The target was an RNA binding protein from Manhattanvirus drmanhattan, possibly a single domain of it: MTMVQALNAALKDEATVTLLDHDGVARTGTVKENKVLPSGFFVLLPVVANGRPGWVFSTLDVAEVIFE

The starting design was a minibinder of 94 residues: NNNEIGEKVEKKGGKTYRLLYDPKTKKIKMILEYDKNGKLTRAFVIDEKGKPFEIPPKYVVAFLKFLYPGAKDKITADKNGKILLADRIKKLNQ

Modelled complex:
């Protein structure tokens, strides 16, 4: 499964995932799109709403997708 | 008819914030946060409902070109991450 396929699956299934970036930083949440994001960008929203902004990332920022 | 970028500058807590808005609607589209040395440290895009999403600073120029397509040829960053939009910036009227 390619990175693009994995992220699109996480988006479609509304799955909780942990994203590992290329520096080894792990972030857990739900992958969403938004129309203010250009093509190839997603936002990761926290599992529990806490007022923090979602993290915008490109497919190229992600080294691994772990489905929870 | 130009895609001009509105700007308001606010200083708080030793940091500088550039609020970038649509001059026609007056809605904020991005917020750029700079430290006391003028380095871009955080950035946010604001959706139509006012919800912020944090952007890694490395993507700020790409997002500005996407959100302000008529200004894309004038959008650059210096070595400190300062976004150079001088030819296309209109100050927010008080």
């Amino acid at each position: 499964m390619t990175m693009v396929q994995a992220l699109n699956a996480a988006l479609k299934d509304e799955a909780t995932v942990t994203l590992l970036d290329h520096d080894g930083v792990a972030r857990t949440g739900t992958v969403k799109e938004n129309k203010v994001l250009p093509s190839g960008f997603f936002v990761l929203l926290p599992v529990v709403a806490n007022g923090r902004p979602g993290w915008v990332f490109s497919t190229l920022d992600v080294a691994e997708v772990i489905f929870e | 008819n130009n895609n001009e970028i509105g700007e308001k500058v606010e200083k708080k807590g030793g940091k500088t914030y550039r609020l970038l808005y649509d001059p026609k609607t007056k809605k904020i589209k991005m917020i750029l946060e700079y430290d006391k040395n003028g380095k871009l440290t955080r950035a946010f895009v604001i959706d139509e409902k006012g919800k912020p999403f944090e952007i890694p600073p490395k993507y700020v120029v790409a997002f500005l070109k996407f959100l302000y397509p008529g200004a894309k040829d004038k959008i650059t960053a210096d070595k400190n991450g300062k976004i150079l939009l001088a030819d296309r910036i209109k100050k927010l009227n008080q």

The site on the target comprised a loop with a nonpolar stretch (V36, L37 and P38), the nearby strand residues F41 and V43, exposed backbone at G54 and V56, and the acidic D61. The binder met it mainly with two strands and a helix. All structures and binding outcomes described here were computed, not measured. Each mutant was made from, and compared with, the best design so far, called the working design.

## Mutant 1: positions 54 and 58

Introduced into the binder, E to Y at position 54 and K to N at position 58 lowered the predicted affinity. Y54 kept the backbone hydrogen bonds to target G54 and V56 and added packing against target W55. The shorter, neutral N58, however, gave up the salt bridge to target D61. That loss may have outweighed the new packing, although neither substitution was tested alone.

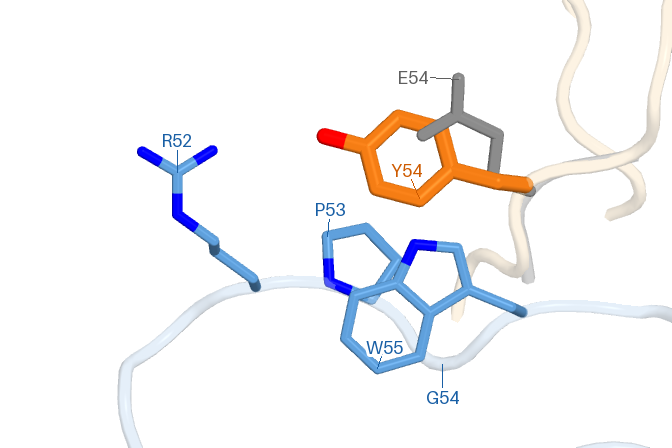
E to Y at binder position 54 beside target R52 to W55, with the old side chain gray, the new one orange and the target blue. Only one of the repeated predictions is pictured each time, with dashes for its possible hydrogen bonds; some don't hold up in repeat predictions, and the text doesn't count them.

## Mutant 2: positions 66 and 67

F to K at position 66 and L to I at position 67 greatly weakened predicted binding. Binder F66 had rested against target V36, L37 and P38, while L67 only grazed V36. The mutant could not be placed reliably on the target. Exchanging an aromatic ring for a charged group beside this nonpolar loop was a plausible cause.

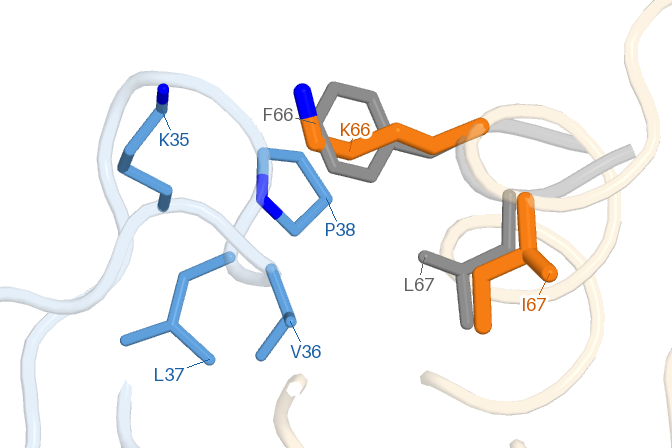
F to K at binder position 66 and L to I at position 67, beside target K35 to P38.

## Mutant 3: positions 44 and 63

On this prediction, F to Y at position 44 and F to L at position 63 made binding no different. Y44 lay against target P53 as its predecessor had. L63 still touched target L37 and P38 but no longer reached F41 or V56, suggesting that the full reach of the ring was dispensable. The starting sequence remained the working design.

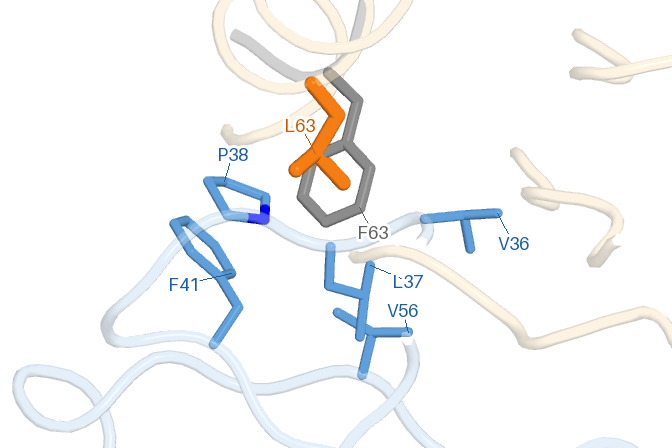
F to L at binder position 63, beside target L37, P38, F41 and V56.

## Mutant 4: position 63

In this model, F to I at position 63 appeared to leave the binder better at binding the target. I63 gave up target V56 but retained L37, P38 and, unlike leucine, F41. Elsewhere, binder E54 and P56 gained contact with target W55, and P56 also met target V56. The compact, β-branched side chain may have let the neighboring segment settle closer. This mutant became the working design.

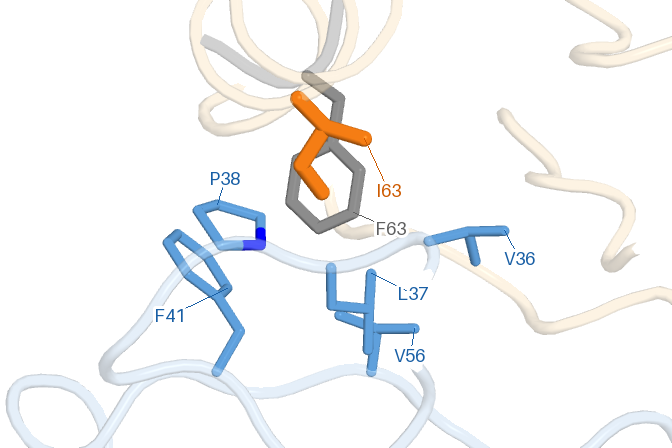
F to I at binder position 63, beside target L37, P38, F41 and V56.

## Mutant 5: position 66

Predicted binding after F to V at position 66 was far worse than that of the working design. Phenylalanine had spanned target V36, L37 and P38, whereas valine yielded no dependable bound structure. Because this substitution stood alone, it indicated that nonpolar character was not enough here. Valine was probably too small to cover the loop.

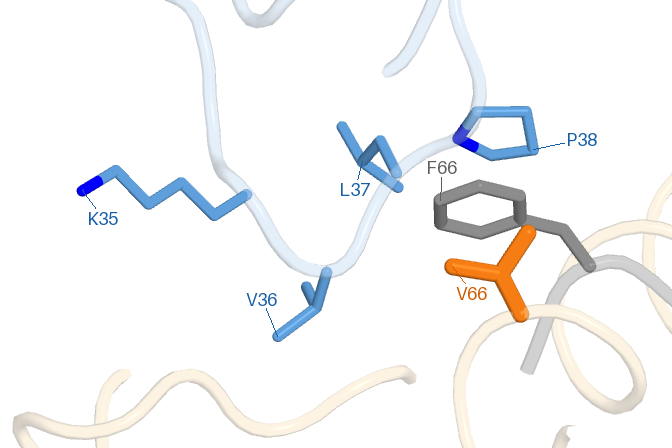
F to V at binder position 66, beside target K35 to P38.

## Mutant 6: positions 52 and 55

Together, P to Y at position 52 and I to H at position 55 gave a lower computed affinity. Position 52 traded packing against target P53 for a backbone hydrogen bond to G54, while H55 still touched target V56. The contacts that binder E54 and P56 had gained with target W55 disappeared. Removing a rigid proline, or placing a more polar ring beside a valine, may have shifted this segment.

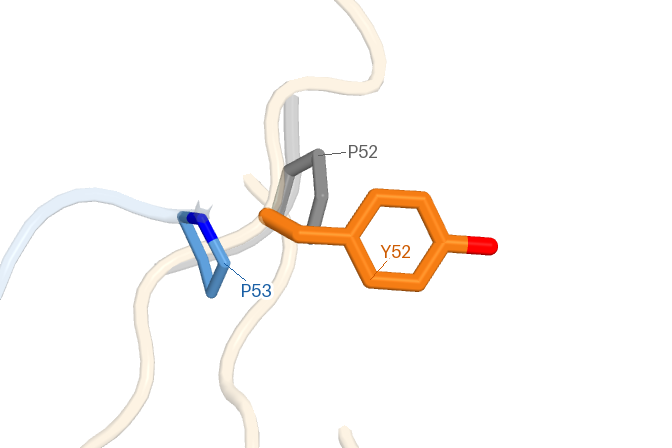
P to Y at binder position 52, beside target P53.

## Mutant 7: position 48

E to Q at position 48 left predicted binding essentially as it was. In a binder loop, E48 had formed a salt bridge with target K35, whereas the neutral Q48 only brushed target K35 and V36. The bridge apparently contributed little, as is common where water competes for charged groups. The substitution was not kept.

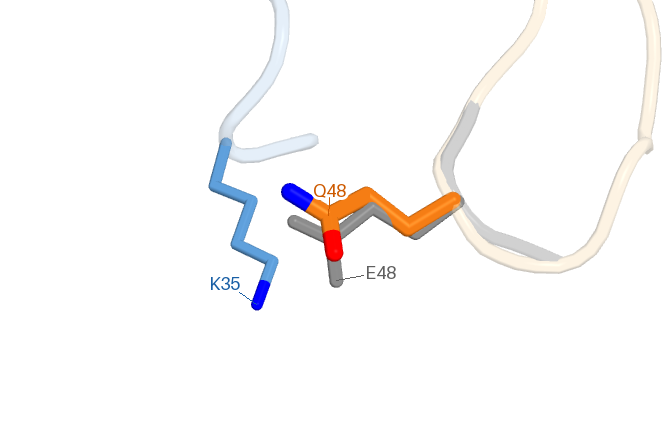
E to Q at binder position 48, beside target K35.

## Mutant 8: positions 62 and 88

On this prediction, A to R at position 62 and R to P at position 88 made binding stronger. In the binder helix, A62 had made no lasting contact, but R62 reached target F41. Arginine can lay its long chain and flat guanidinium group against an aromatic ring. Loop position 88 had no stable contact before or after, yet proline might have stiffened the binder, so the credit could not be divided. Both substitutions entered the working design.

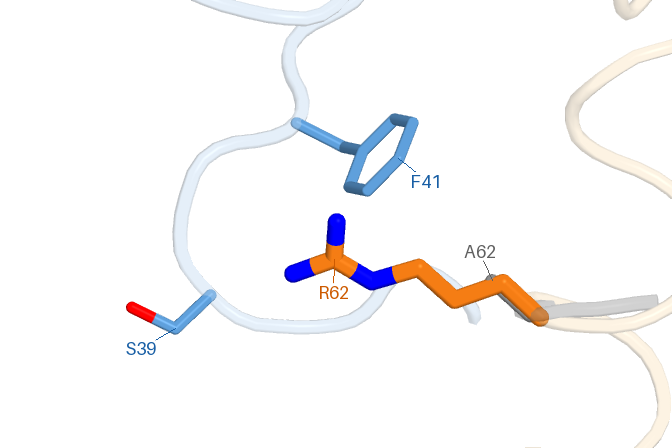
A to R at binder position 62, beside target S39 and F41.

## Mutant 9: positions 54 and 56

In this model, E to R at position 54 and P to M at position 56 left the binder no better or worse at binding. Despite the reversed charge, R54 preserved the backbone hydrogen bonds to target G54 and V56 and the packing against W55. M56 kept target W55 and also reached D61, without evident net benefit. Neither substitution was retained.

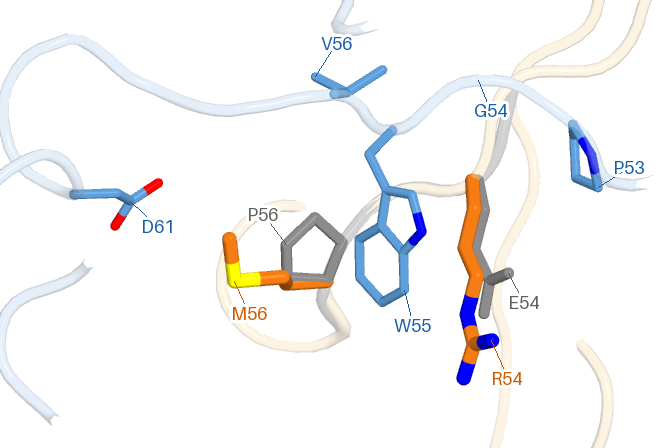
E to R at binder position 54 and P to M at position 56, beside target P53 to V56 and D61.

## Mutant 10: positions 47 and 66

After D to Y at position 47 and F to M at position 66, modelled binding fell far below that of the working design. Binder D47 had hydrogen-bonded to target N34, and F66 had covered target V36 to P38. No trustworthy complex emerged for the mutant. Flexible methionine may have been a poor replacement for a flat ring, but the bulky tyrosine could also have been responsible.

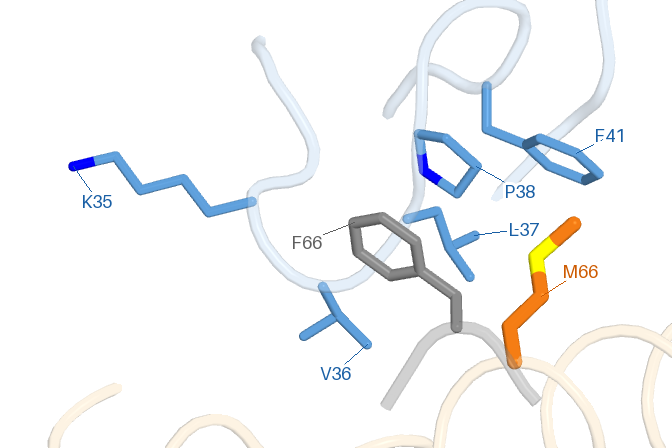
F to M at binder position 66, beside target K35 to P38 and F41.

## Mutant 11: position 54

Introduced alone, E to M at position 54 conserved the predicted affinity. M54 lost the packing against target W55 but maintained the backbone hydrogen bonds to G54 and V56. This strand position therefore seemed to act chiefly through its main chain. The working design kept E54.

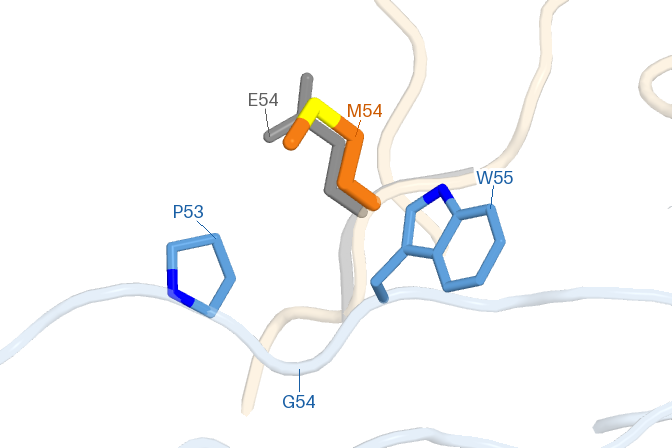
E to M at binder position 54, beside target P53, G54 and W55.

## Mutant 12: positions 53 and 55

F to L at position 53 and I to L at position 55 strengthened predicted binding. Binder F53 had touched target V43 and G54, whereas L53 touched N34 and V43. Position 55 stayed against target V56, and binder E54 replaced F44 in contacting target P53. The leucines may have fitted more comfortably, though these modest changes did not clearly explain the gain. Both were carried into the working design.

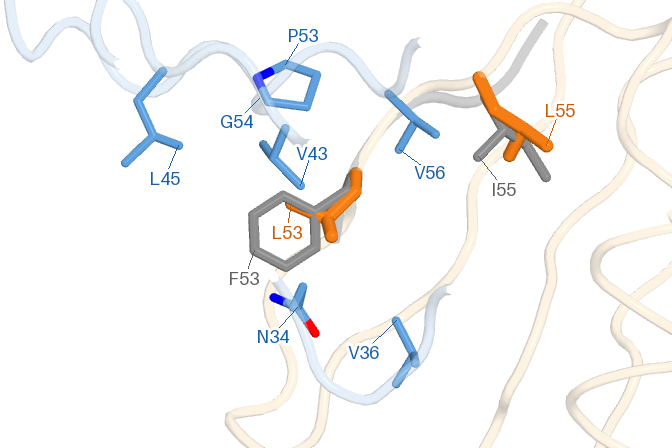
F to L at binder position 53 and I to L at position 55, among target residues including N34, V43, G54 and V56.

## Mutant 13: positions 54 and 58

E to P at position 54 and K to R at position 58 were predicted to make binding much weaker. R58 preserved the salt bridge to target D61, but P54 lost the backbone hydrogen bonds to target G54 and V56, and binder L53 and P56 also lost packing. Proline has no amide hydrogen to donate and fits poorly into paired strands, making it the likelier cause.

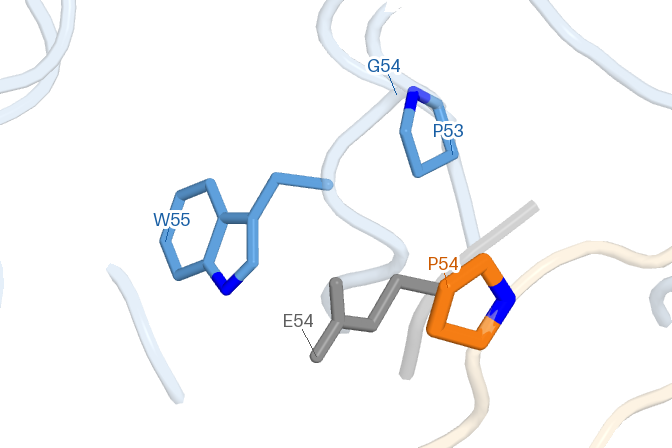
E to P at binder position 54, beside target P53, G54 and W55.

## Mutant 14: positions 47 and 58

In this model, D to L at position 47 and K to S at position 58 left the binder far worse at binding. L47 lay against target N34, V36 and L37, but its side chain could not hydrogen-bond to N34. S58 lost the salt bridge to target D61, and binder V45 and E48 lost their packing against the target loop. The added nonpolar contact apparently could not compensate, although the share of each substitution was unresolved.

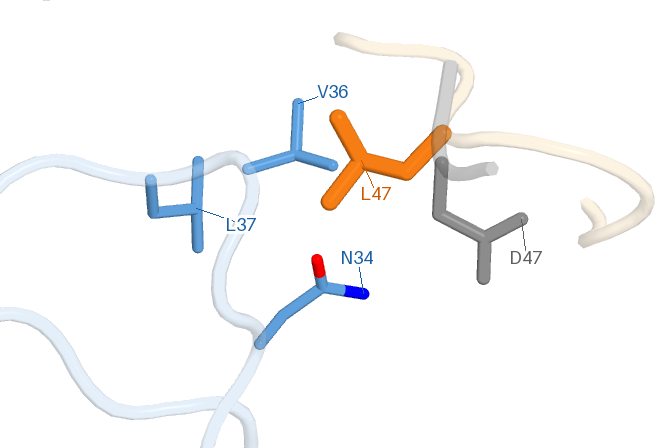
D to L at binder position 47, beside target N34, V36 and L37.

## Mutant 15: position 66

Predicted binding after F to Y at position 66 was on par with that of the working design. Y66 still covered target V36, L37 and P38, and added a hydrogen bond to the backbone of K35. The aromatic ring seemed to be what mattered, with the extra bond perhaps only repaying the cost of removing water from the hydroxyl. F66 was retained.

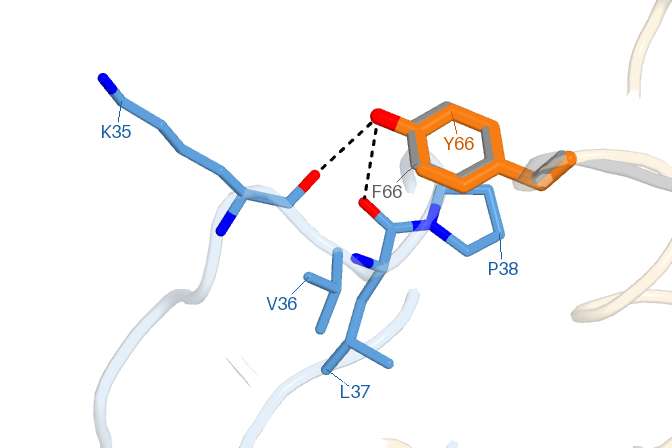
F to Y at binder position 66, beside target K35 to P38.

## Mutant 16: positions 59 and 66

Introduced together, Y to T at position 59 and F to K at position 66 severely compromised the predicted affinity. Binder Y59 had packed against target F41, S58 and D61 and hydrogen-bonded to D61, which the short T59 scarcely reached. K66 left target V36 and L37, contacting P38, F41 and the backbone of S39. Binder R62 took over from K58 in pairing with target D61, but this apparently could not offset the loss of both rings.

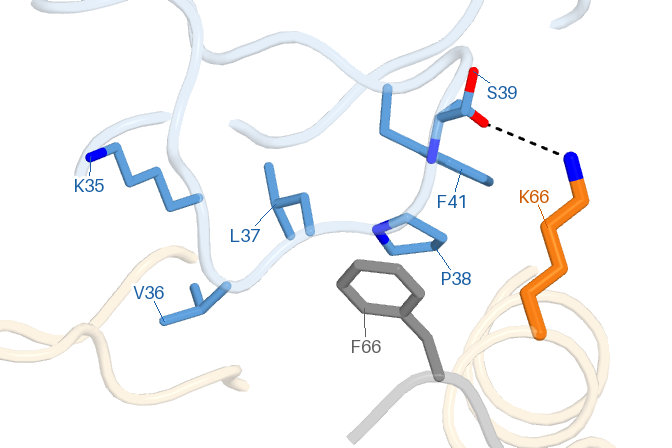
F to K at binder position 66, beside target K35 to S39 and F41.

## Mutant 17: positions 54 and 59

E to S at position 54 and Y to E at position 59 sharply weakened predicted binding. The binder sat differently on the target: S54 only skimmed target V36, without the former backbone pairing, and E59 found no stable partner. Since position 54 had tolerated arginine and methionine, the more probable cause was replacing the ring at position 59 with a negative charge near target D61.

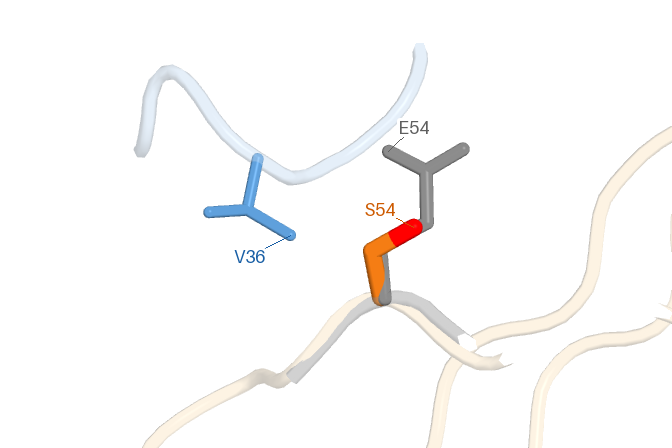
E to S at binder position 54 beside target V36, with the old binder superimposed on the new pose.

## The final design

The best design was mutant 12, with this sequence: NNNEIGEKVEKKGGKTYRLLYDPKTKKIKMILEYDKNGKLTRAFVIDEKGKPLELPPKYVVRILKFLYPGAKDKITADKNGKILLADPIKKLNQ

It carried F to L at position 53, I to L at position 55, A to R at position 62, F to I at position 63 and R to P at position 88. Its predicted binding was far better than that of the starting design, and its interface was modelled with confidence.

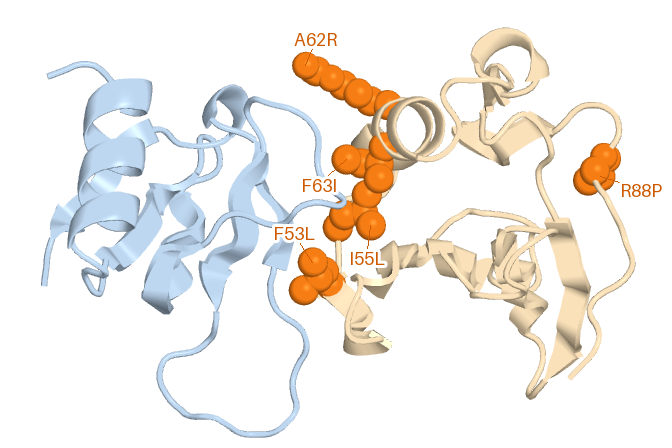
The final complex, with the target pale blue, the binder pale orange and side chains that differ from the start as orange spheres.

## What the predictions favored

The predictions favored an aromatic ring, phenylalanine or tyrosine, at binder position 66 to cover target V36 to P38. They also favored a backbone at position 54 able to pair with target G54 and V56, where glutamate, methionine and arginine all served. Around these anchors, the preferred side chains were aliphatic: isoleucine at 63 against target P38 and F41, and leucines at 53 and 55, tested together, against target V43 and V56. Arginine at 62, beside target F41, was favored in combination with proline at 88.

On the less direct evidence of double substitutions, the predictions supported keeping binder Y59 against target F41 and D61, a positive charge at 58 near target D61, and binder D47 as the hydrogen-bond partner of target N34. The charge at binder position 48 appeared optional. The clearest choice to avoid was a small side chain such as valine at 66. Also disfavored, though only seen in combinations, were lysine or methionine at 66, proline at 54, threonine or glutamate at 59, a bulky residue at 47, a short neutral one at 58, and tyrosine at 52 with histidine at 55.